# Mutating a minibinder against a Cytophagales response regulator receiver domain

The starting design is an 86-residue minibinder that lays its second and third helices against a response regulator receiver domain-containing protein from Cytophagales. All structures and binding effects here are computed, not measured.

Target: MDSKAMTPTIMLVDDSSICNLIMRKGLSQLPISADIHDFTDPVYAFSQLTVLQPTLIFLDLNMPELDGWGFLERMRETDQHHRVIILTSSTSAIDRARCNEFSNILSYQTKPVTRSFLDSLPQFLQPRP

Starting design: PMYAKRKFEEMFNLILKAGKESKNKERGEEVIKVLEAFMKKYKKAKTKEEVQELASNLYQLAVLELGEENPALIKRLKKILEEALQ

A model of the two together, with the target as the first chain:
């Protein structure tokens, strides 16, 4: 049995290396084994989607050059439907409502994330029934 | 950003002290190492919003690394963060 096929791949896409570090530390405390890839450059992160085929992407909205919405639009334009959780400091009702435009967004979470949210993450790494 | 900066620094110093006093030496050293990255970002922060984001991230670091051993610290930091976010 190929263990790589059973190990989820997680992408952390946030131009803040501190935010990526914090999220990686949070993930390491969960009873999950995942292959985690951090990106501070969203254009490079996007180029890696076909190579990595992530089970889950944590995506910041406010990034220079290619914001989270632009990242999602490029995914849609290239028929890539990897699961996304938005992690952002934005409390904008417009941003939250805009999530309805994308079927692959599982959740909209404001920073700082809660322990309850972190504890819920293993359920997102299971295949949908 | 002067008020938010004072609150960030208050949180930073509390976490630094807690990291140095941690019963888990490896975890305490890791906290102190991460605090160095926070200080570098803090010195470059120009807007209130940048400082508030750093304060929120600093709180999250404390929850993840020190929350189990020092819940009183987390409660205190949460109050300071709420003040910083006003």
């Amino acid at each position: 049995m190929d263990s790589k096929a059973m190990t989820p791949t997680i992408m952390l896409v946030d131009d803040s290396s501190i935010c990526n570090l914090i999220m990686r530390k949070g993930l390491s405390q969960l009873p999950i084994s995942a292959d985690i890839h951090d990106f501070t450059d969203p254009v490079y992160a996007f180029s890696q989607l076909t190579v990595l085929q992530p089970t889950l992407i944590f995506l910041d909205l406010n990034m220079p050059e290619l914001d989270g919405w632009g990242f999602l639009e490029r995914m849609r334009e290239t028929d890539q439907h990897h699961r996304v959780i938005i992690l952002t400091s934005s409390t904008s009702a417009i941003d939250r409502a805009r999530c309805n435009e994308f079927s692959n967004i599982l959740s909209y979470q404001t920073k700082p994330v809660t322990r309850s949210f972190l504890d819920s993450l293993p359920q997102f790494l299971q295949p949908r029934p | 950003p002067m008020y938010a900066k004072r609150k960030f620094e208050e949180m930073f110093n509390l976490i630094l002290k807690a990291g140095k006093e941690s019963k888990n030496k490896e975890r305490g050293e890791e906290v102190i190492k991460v605090l160095e990255a926070f200080m570098k970002k803090y010195k470059k922060a120009k807007t209130k919003e940048e400082v508030q984001e750093l304060a929120s991230n600093l709180y999250q670091l404390a929850v993840l690394e020190l929350g189990e051993e020092n819940p009183a610290l987390i409660k205190r930091l949460k109050k300071i963060l709420e003040e910083a976010l006003q």

On binder helix 2, F38 and K41 rest against target I18, V34 meets target L21 and K25, and E30 forms a salt bridge with that same lysine. On helix 3, N57, Q60 and L64 gather around target I22, while Y59 and Q60 reach the target loop at P112. This design is the first lead, and a mutation is kept only if it improves on the current lead.

## Step 1: E53W

Set against the starting design, the E53W variant is predicted to bind worse. Binder E53, on helix 3, only grazes target C19 and K111, and with tryptophan there the binder has no reliable placement. A bulky ring may be hard to accommodate at this edge of the interface.

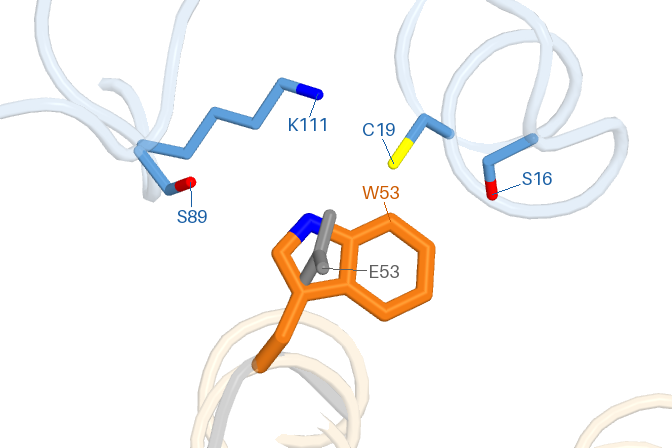
E53W overlaid on the earlier design's pose, with the old side chain gray, the new one orange, and target S16, C19, S89 and K111 blue. Only one of the repeated predictions is pictured each time, with dashes for its possible hydrogen bonds; the text goes by what most predictions agree on, which may be fewer bonds.

## Step 2: L61Q

With L61Q, the binder ends up with weaker predicted binding. L61 on helix 3 hardly reaches target K25, yet the glutamine variant cannot be positioned with confidence. So slight a contact explains little, though the leucine may help hold the binder's own helices together.

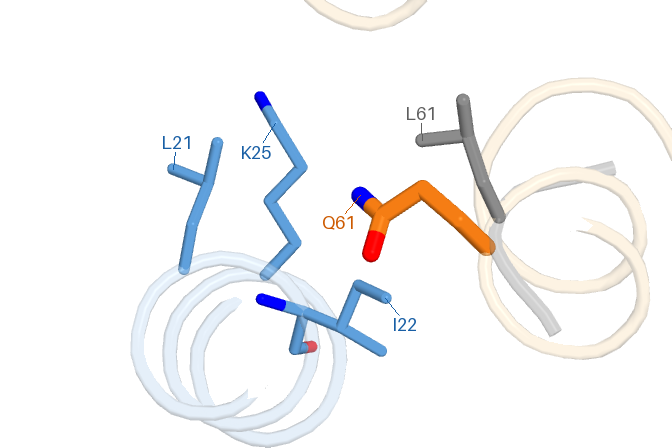
L61Q overlaid on the earlier design's pose, beside target L21, I22 and K25.

## Step 3: L64S

If the binder takes L64S, the complex is expected to form less readily. L64 on helix 3 lies against target I22 and G26, and its backbone hydrogen-bonds to target Q29. Serine leaves the binding mode uncertain. It has the same backbone groups, so the lost nonpolar bulk is the likelier cause.

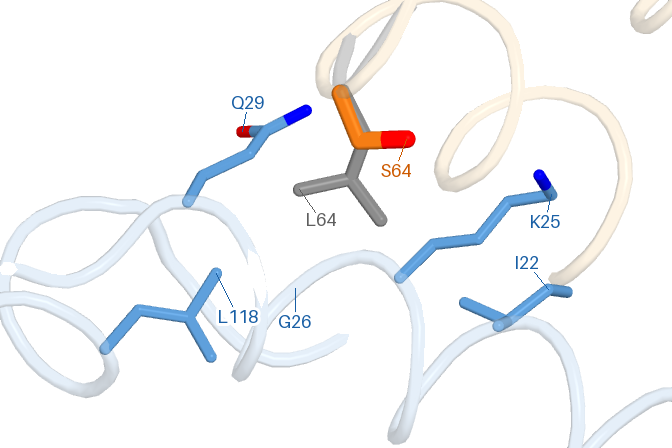
L64S overlaid on the earlier design's pose, near target I22, G26 and Q29.

## Step 4: E53T

E53T yields a binder predicted to grip the target far more firmly, and it becomes the current lead. Threonine gives up glutamate's glancing contacts with target C19 and K111 and makes no lasting ones itself. Elsewhere, binder R27 gains a hydrogen bond to target Q29 and leans on target R115 despite their shared positive charge. Binder N57 and Q60 leave target I22, and L64 leaves target G26.

Given the tryptophan result, a small residue here may let the binder settle differently, although local contacts do not explain the size of the gain.

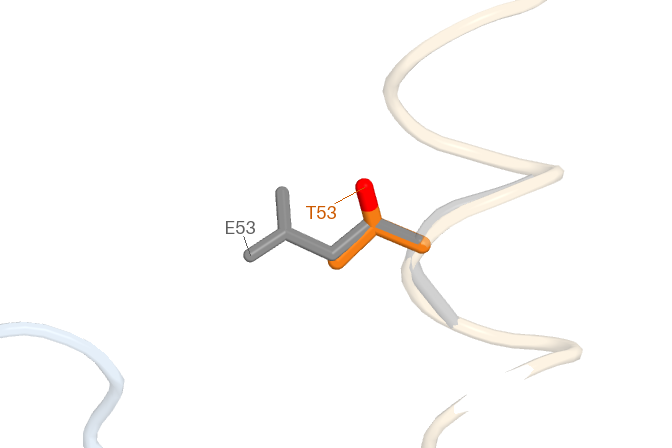
E53T with the old binder overlaid on the new pose and no target residue close enough to draw.

## Step 5: E30I

The computed verdict on E30I is strongly beneficial, so it joins E53T in the current lead. E30 on helix 2 pairs with the charge of target K25, whereas isoleucine nestles against both K25 and Q29. Lysine and glutamine have hydrocarbon stretches below their polar tips, and covering those is plausibly worth more than a salt bridge that must compete with water.

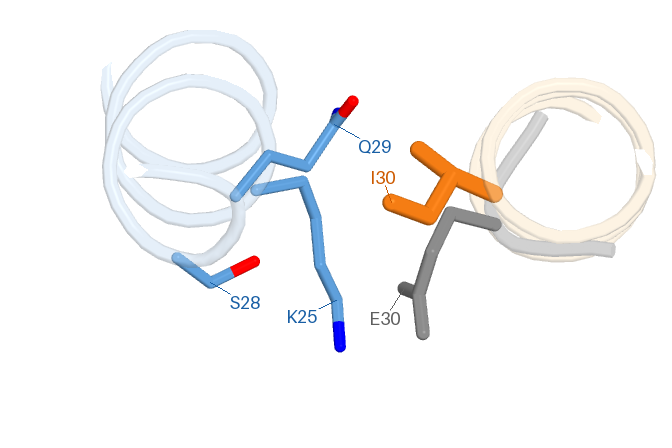
E30I beside target K25, S28 and Q29.

## Step 6: E65T

E65T versus the current lead: much worse predicted binding. E65 on helix 3 hydrogen-bonds to target Q29 and forms a salt bridge with target R115. Threonine holds neither, probably because it is too short. Binder R27 also loses its bond to Q29, V34 comes off target K25, and L64 shifts from target T114 to I22.

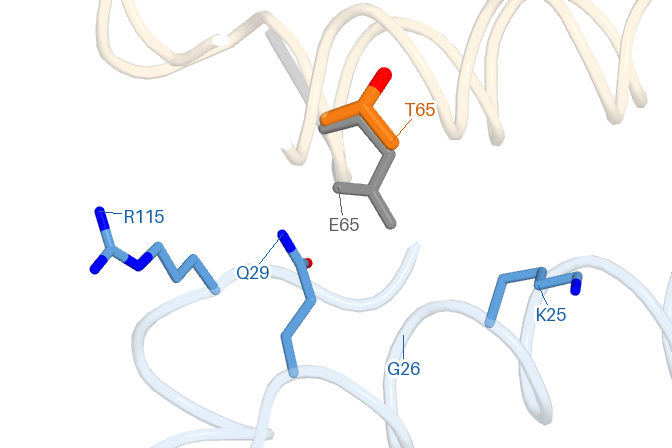
E65T with target K25, G26, Q29 and R115.

## Step 7: I30H

Compared with the current lead, the I30H variant has far inferior modelled binding. Isoleucine's fit against target K25 and Q29 gives way to a complex with no dependable arrangement. Histidine and glutamate both trail isoleucine, which suggests that this spot prefers an aliphatic side chain to a polar one.

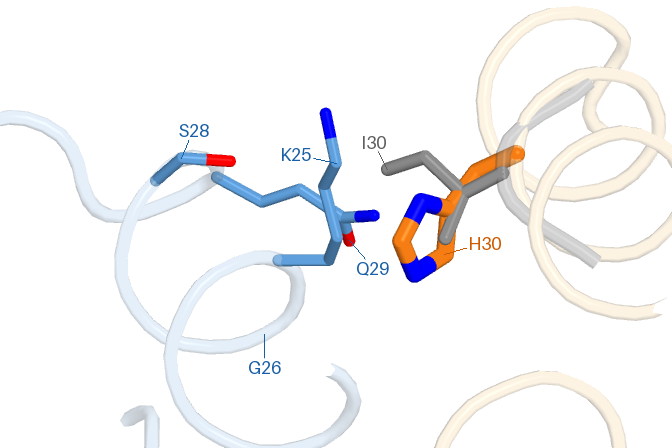
I30H near target K25, G26, S28 and Q29.

## Step 8: K33E

As for K33E, the binder is predicted to bind better, and the mutation is carried forward with E53T and E30I. K33 on helix 2 has no persistent partner on the target, while glutamate forms a salt bridge with target K25. That lysine thus has an acidic partner again, now alongside the packing from binder I30, and this pairing probably accounts for the gain.

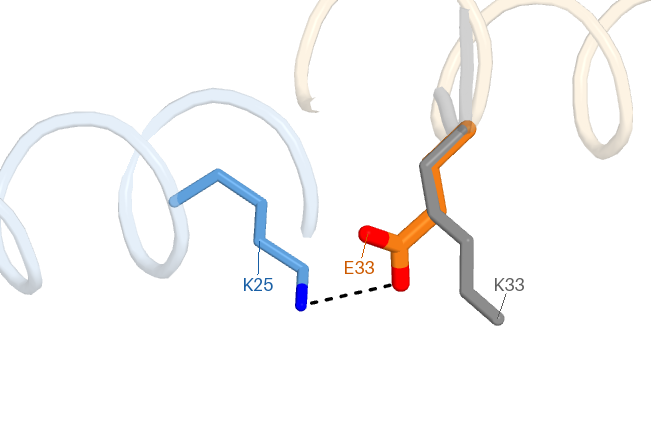
K33E next to target K25.

## Step 9: F38I

With F38I, the complex is expected to form about as readily, so the lead keeps phenylalanine. F38 on helix 2 spans target I18 and I22. Isoleucine reaches only I18, and binder K41 loses its hydrogen bond to target S17. A smaller hydrophobic group covering I18 appears to be enough.

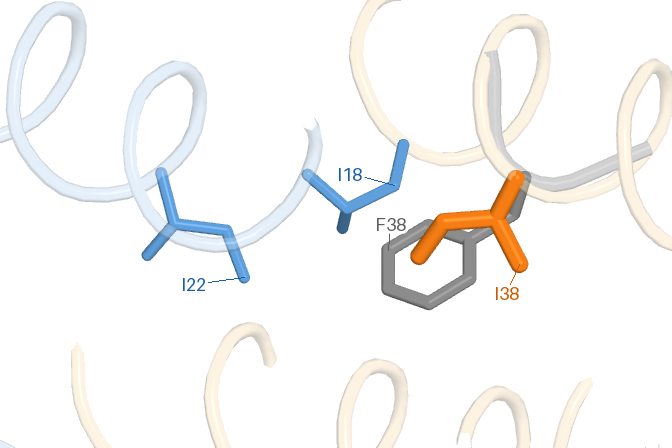
F38I beside target I18 and I22.

## Step 10: V63K

V63K gives a binder with a far looser predicted hold than the current lead. V63 on helix 3 sits against target P112, and the lysine variant finds no convincing position on the target. Proline's nonpolar ring offers nothing to a charged amine, and the neighboring target K111 might add repulsion.

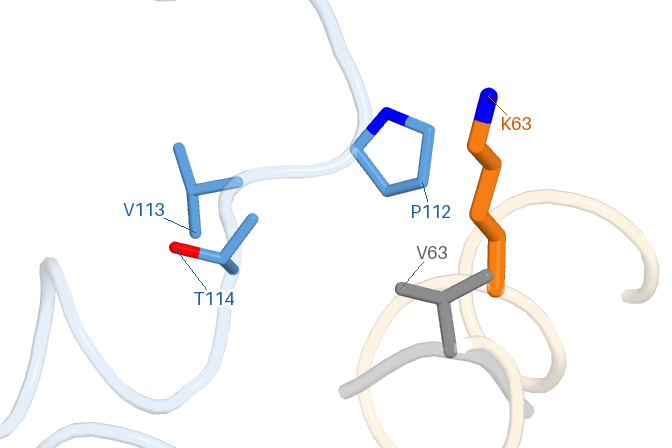
V63K near target P112, V113 and T114.

## Step 11: V63W

V63W is computed to be detrimental. Tryptophan touches target P112 as valine does, and the only contact lost is a close approach between two acids, binder E68 and target D119. The contacts do not explain the decline, but the large ring may fit awkwardly against the loop.

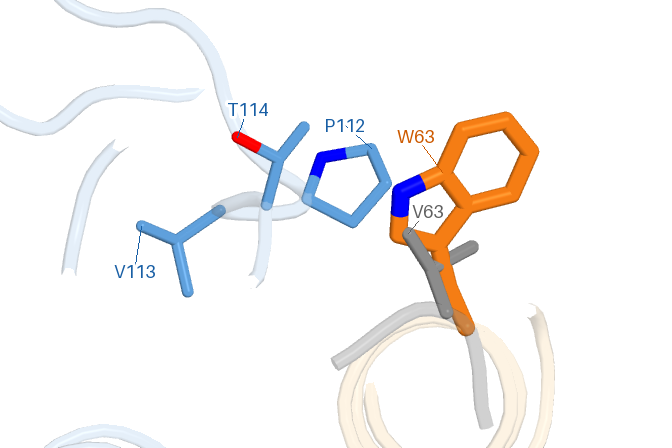
V63W near target P112, V113 and T114.

## Step 12: V63I

V63I versus the current lead: roughly equivalent predicted binding, so valine stays. Isoleucine keeps the contact with target P112 and adds T114 without clear benefit. Taken together, the substitutions here point to a preference for a compact, branched, nonpolar side chain.

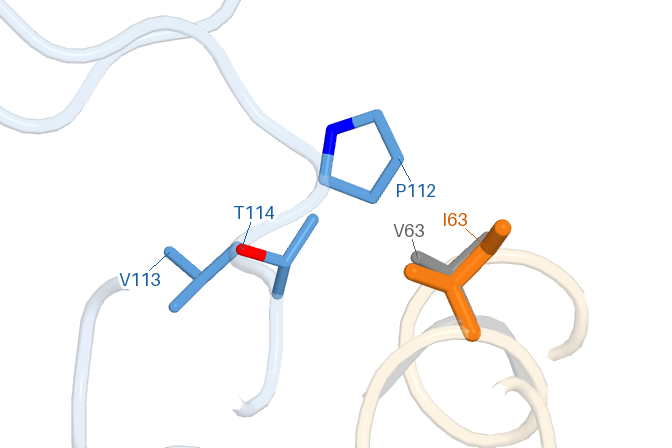
V63I near target P112, V113 and T114.

## Step 13: N57Q

Set beside the current lead, N57Q is about indistinguishable in predicted binding and is not kept. N57 on helix 3 rests on target I18. The longer glutamine retains that contact, reaches target C19 and hydrogen-bonds to target S16. The cost of shedding water and ordering a more flexible side chain may cancel those gains.

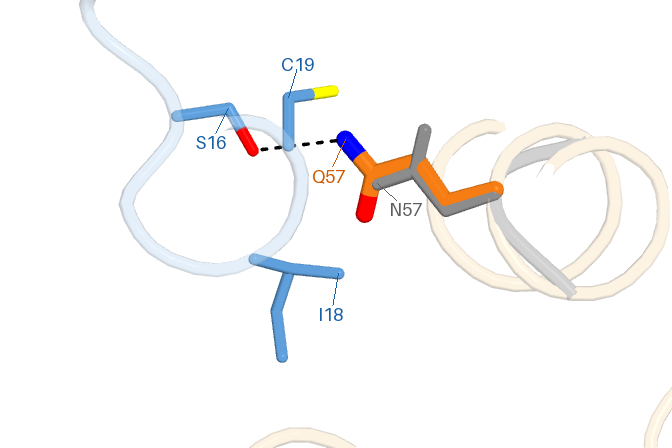
N57Q with target S16, I18 and C19.

## Step 14: E65W

With E65W, modelled binding ends up far worse. Tryptophan lies across target K25, G26 and Q29 but gives up glutamate's hydrogen bond to Q29 and salt bridge to target R115. Binder E26 also replaces R27 as a hydrogen-bond partner of Q29. Extra packing seems a poor substitute for polar contact at this position.

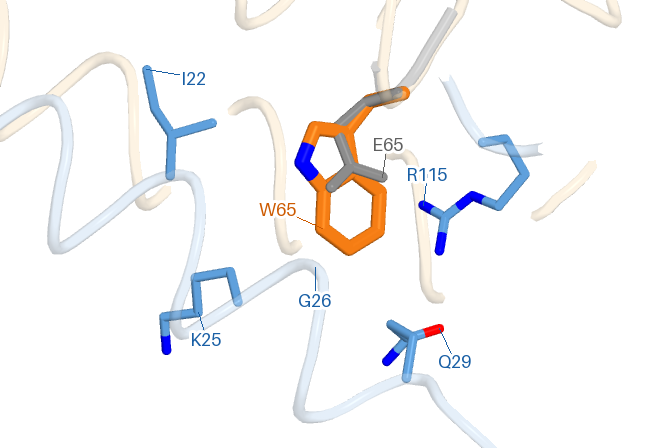
E65W among target I22, K25, G26, Q29 and R115.

## Step 15: E65Q

If the binder takes E65Q, the complex is predicted to form about as readily, and the lead is unchanged. Glutamine keeps the hydrogen bond to target Q29 without the salt bridge to target R115. Binder E26 now touches Q29, R27 loses its bond there, and V63 takes over from L64 against target T114.

This helps interpret the threonine and tryptophan variants. All three lose both the salt bridge and the R27 bond, but only glutamine still bonds to Q29 from position 65. That hydrogen bond therefore looks more important than the charge.

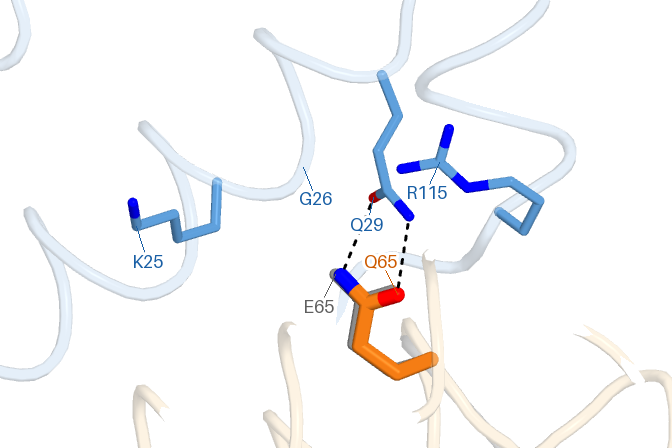
E65Q with target K25, G26, Q29 and R115.

## Step 16: V34F

V34F yields a binder expected to grip much less firmly than the current lead. V34 on helix 2 fits against target L21 and K25, and phenylalanine adds target I22, while binder V63 picks up target T114. However, the rest of helix 2 suffers: E33 loses its salt bridge to target K25, F38 leaves target I22, and K41 no longer bonds to target S17. The ring probably acts as a wedge that displaces its neighbors.

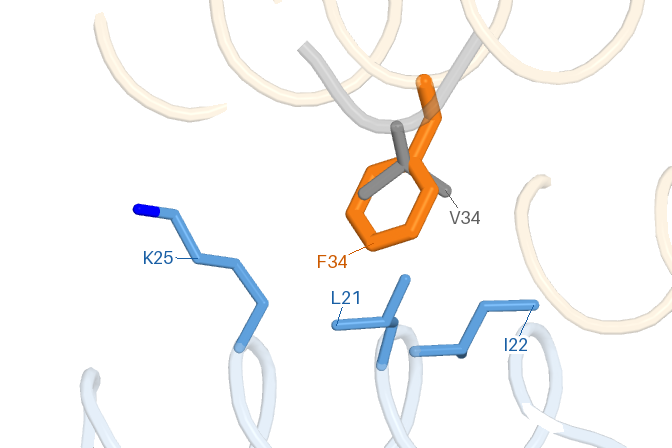
V34F beside target L21, I22 and K25.

## The design with E30I, K33E and E53T

The best design of the series carries E30I, K33E and E53T. It is predicted to bind far better than the start, and its interface is modelled with confidence.

Final design: PMYAKRKFEEMFNLILKAGKESKNKERGEIVIEVLEAFMKKYKKAKTKEEVQTLASNLYQLAVLELGEENPALIKRLKKILEEALQ

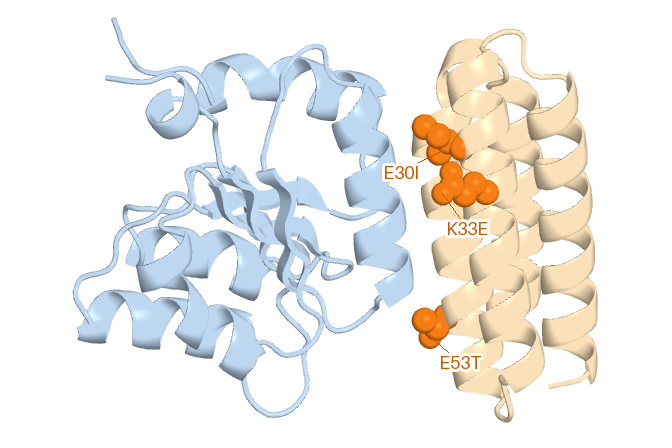
The whole final complex, with the target pale blue, the binder pale orange, and the side chains from E30I, K33E and E53T as orange spheres.

## What this target wants

The predictions favor a binder that covers the target helix from I18 to Q29 and the stretch from K111 to L118. On binder helix 2, that means an aliphatic residue at 30 against target K25 and Q29, an acid at 33 paired with K25, and a small hydrophobe at 34 against target L21. Either phenylalanine or isoleucine serves at 38, over target I18.

On helix 3, they favor a small residue such as threonine at 53 and valine or isoleucine at 63 against target P112. Leucine is preferred at 61 and 64, where in the final design L61 meets target I22 and L64 lies against target V113, T114, R115 and L118. Position 65 does best with glutamate or glutamine hydrogen-bonding to target Q29, while 57 accepts either amide.

The predictions disfavor large aromatics at 34, 53, 63 and 65, polar or charged replacements for the nonpolar residues at 30, 61, 63 and 64, and a side chain at 65 too short to reach target Q29.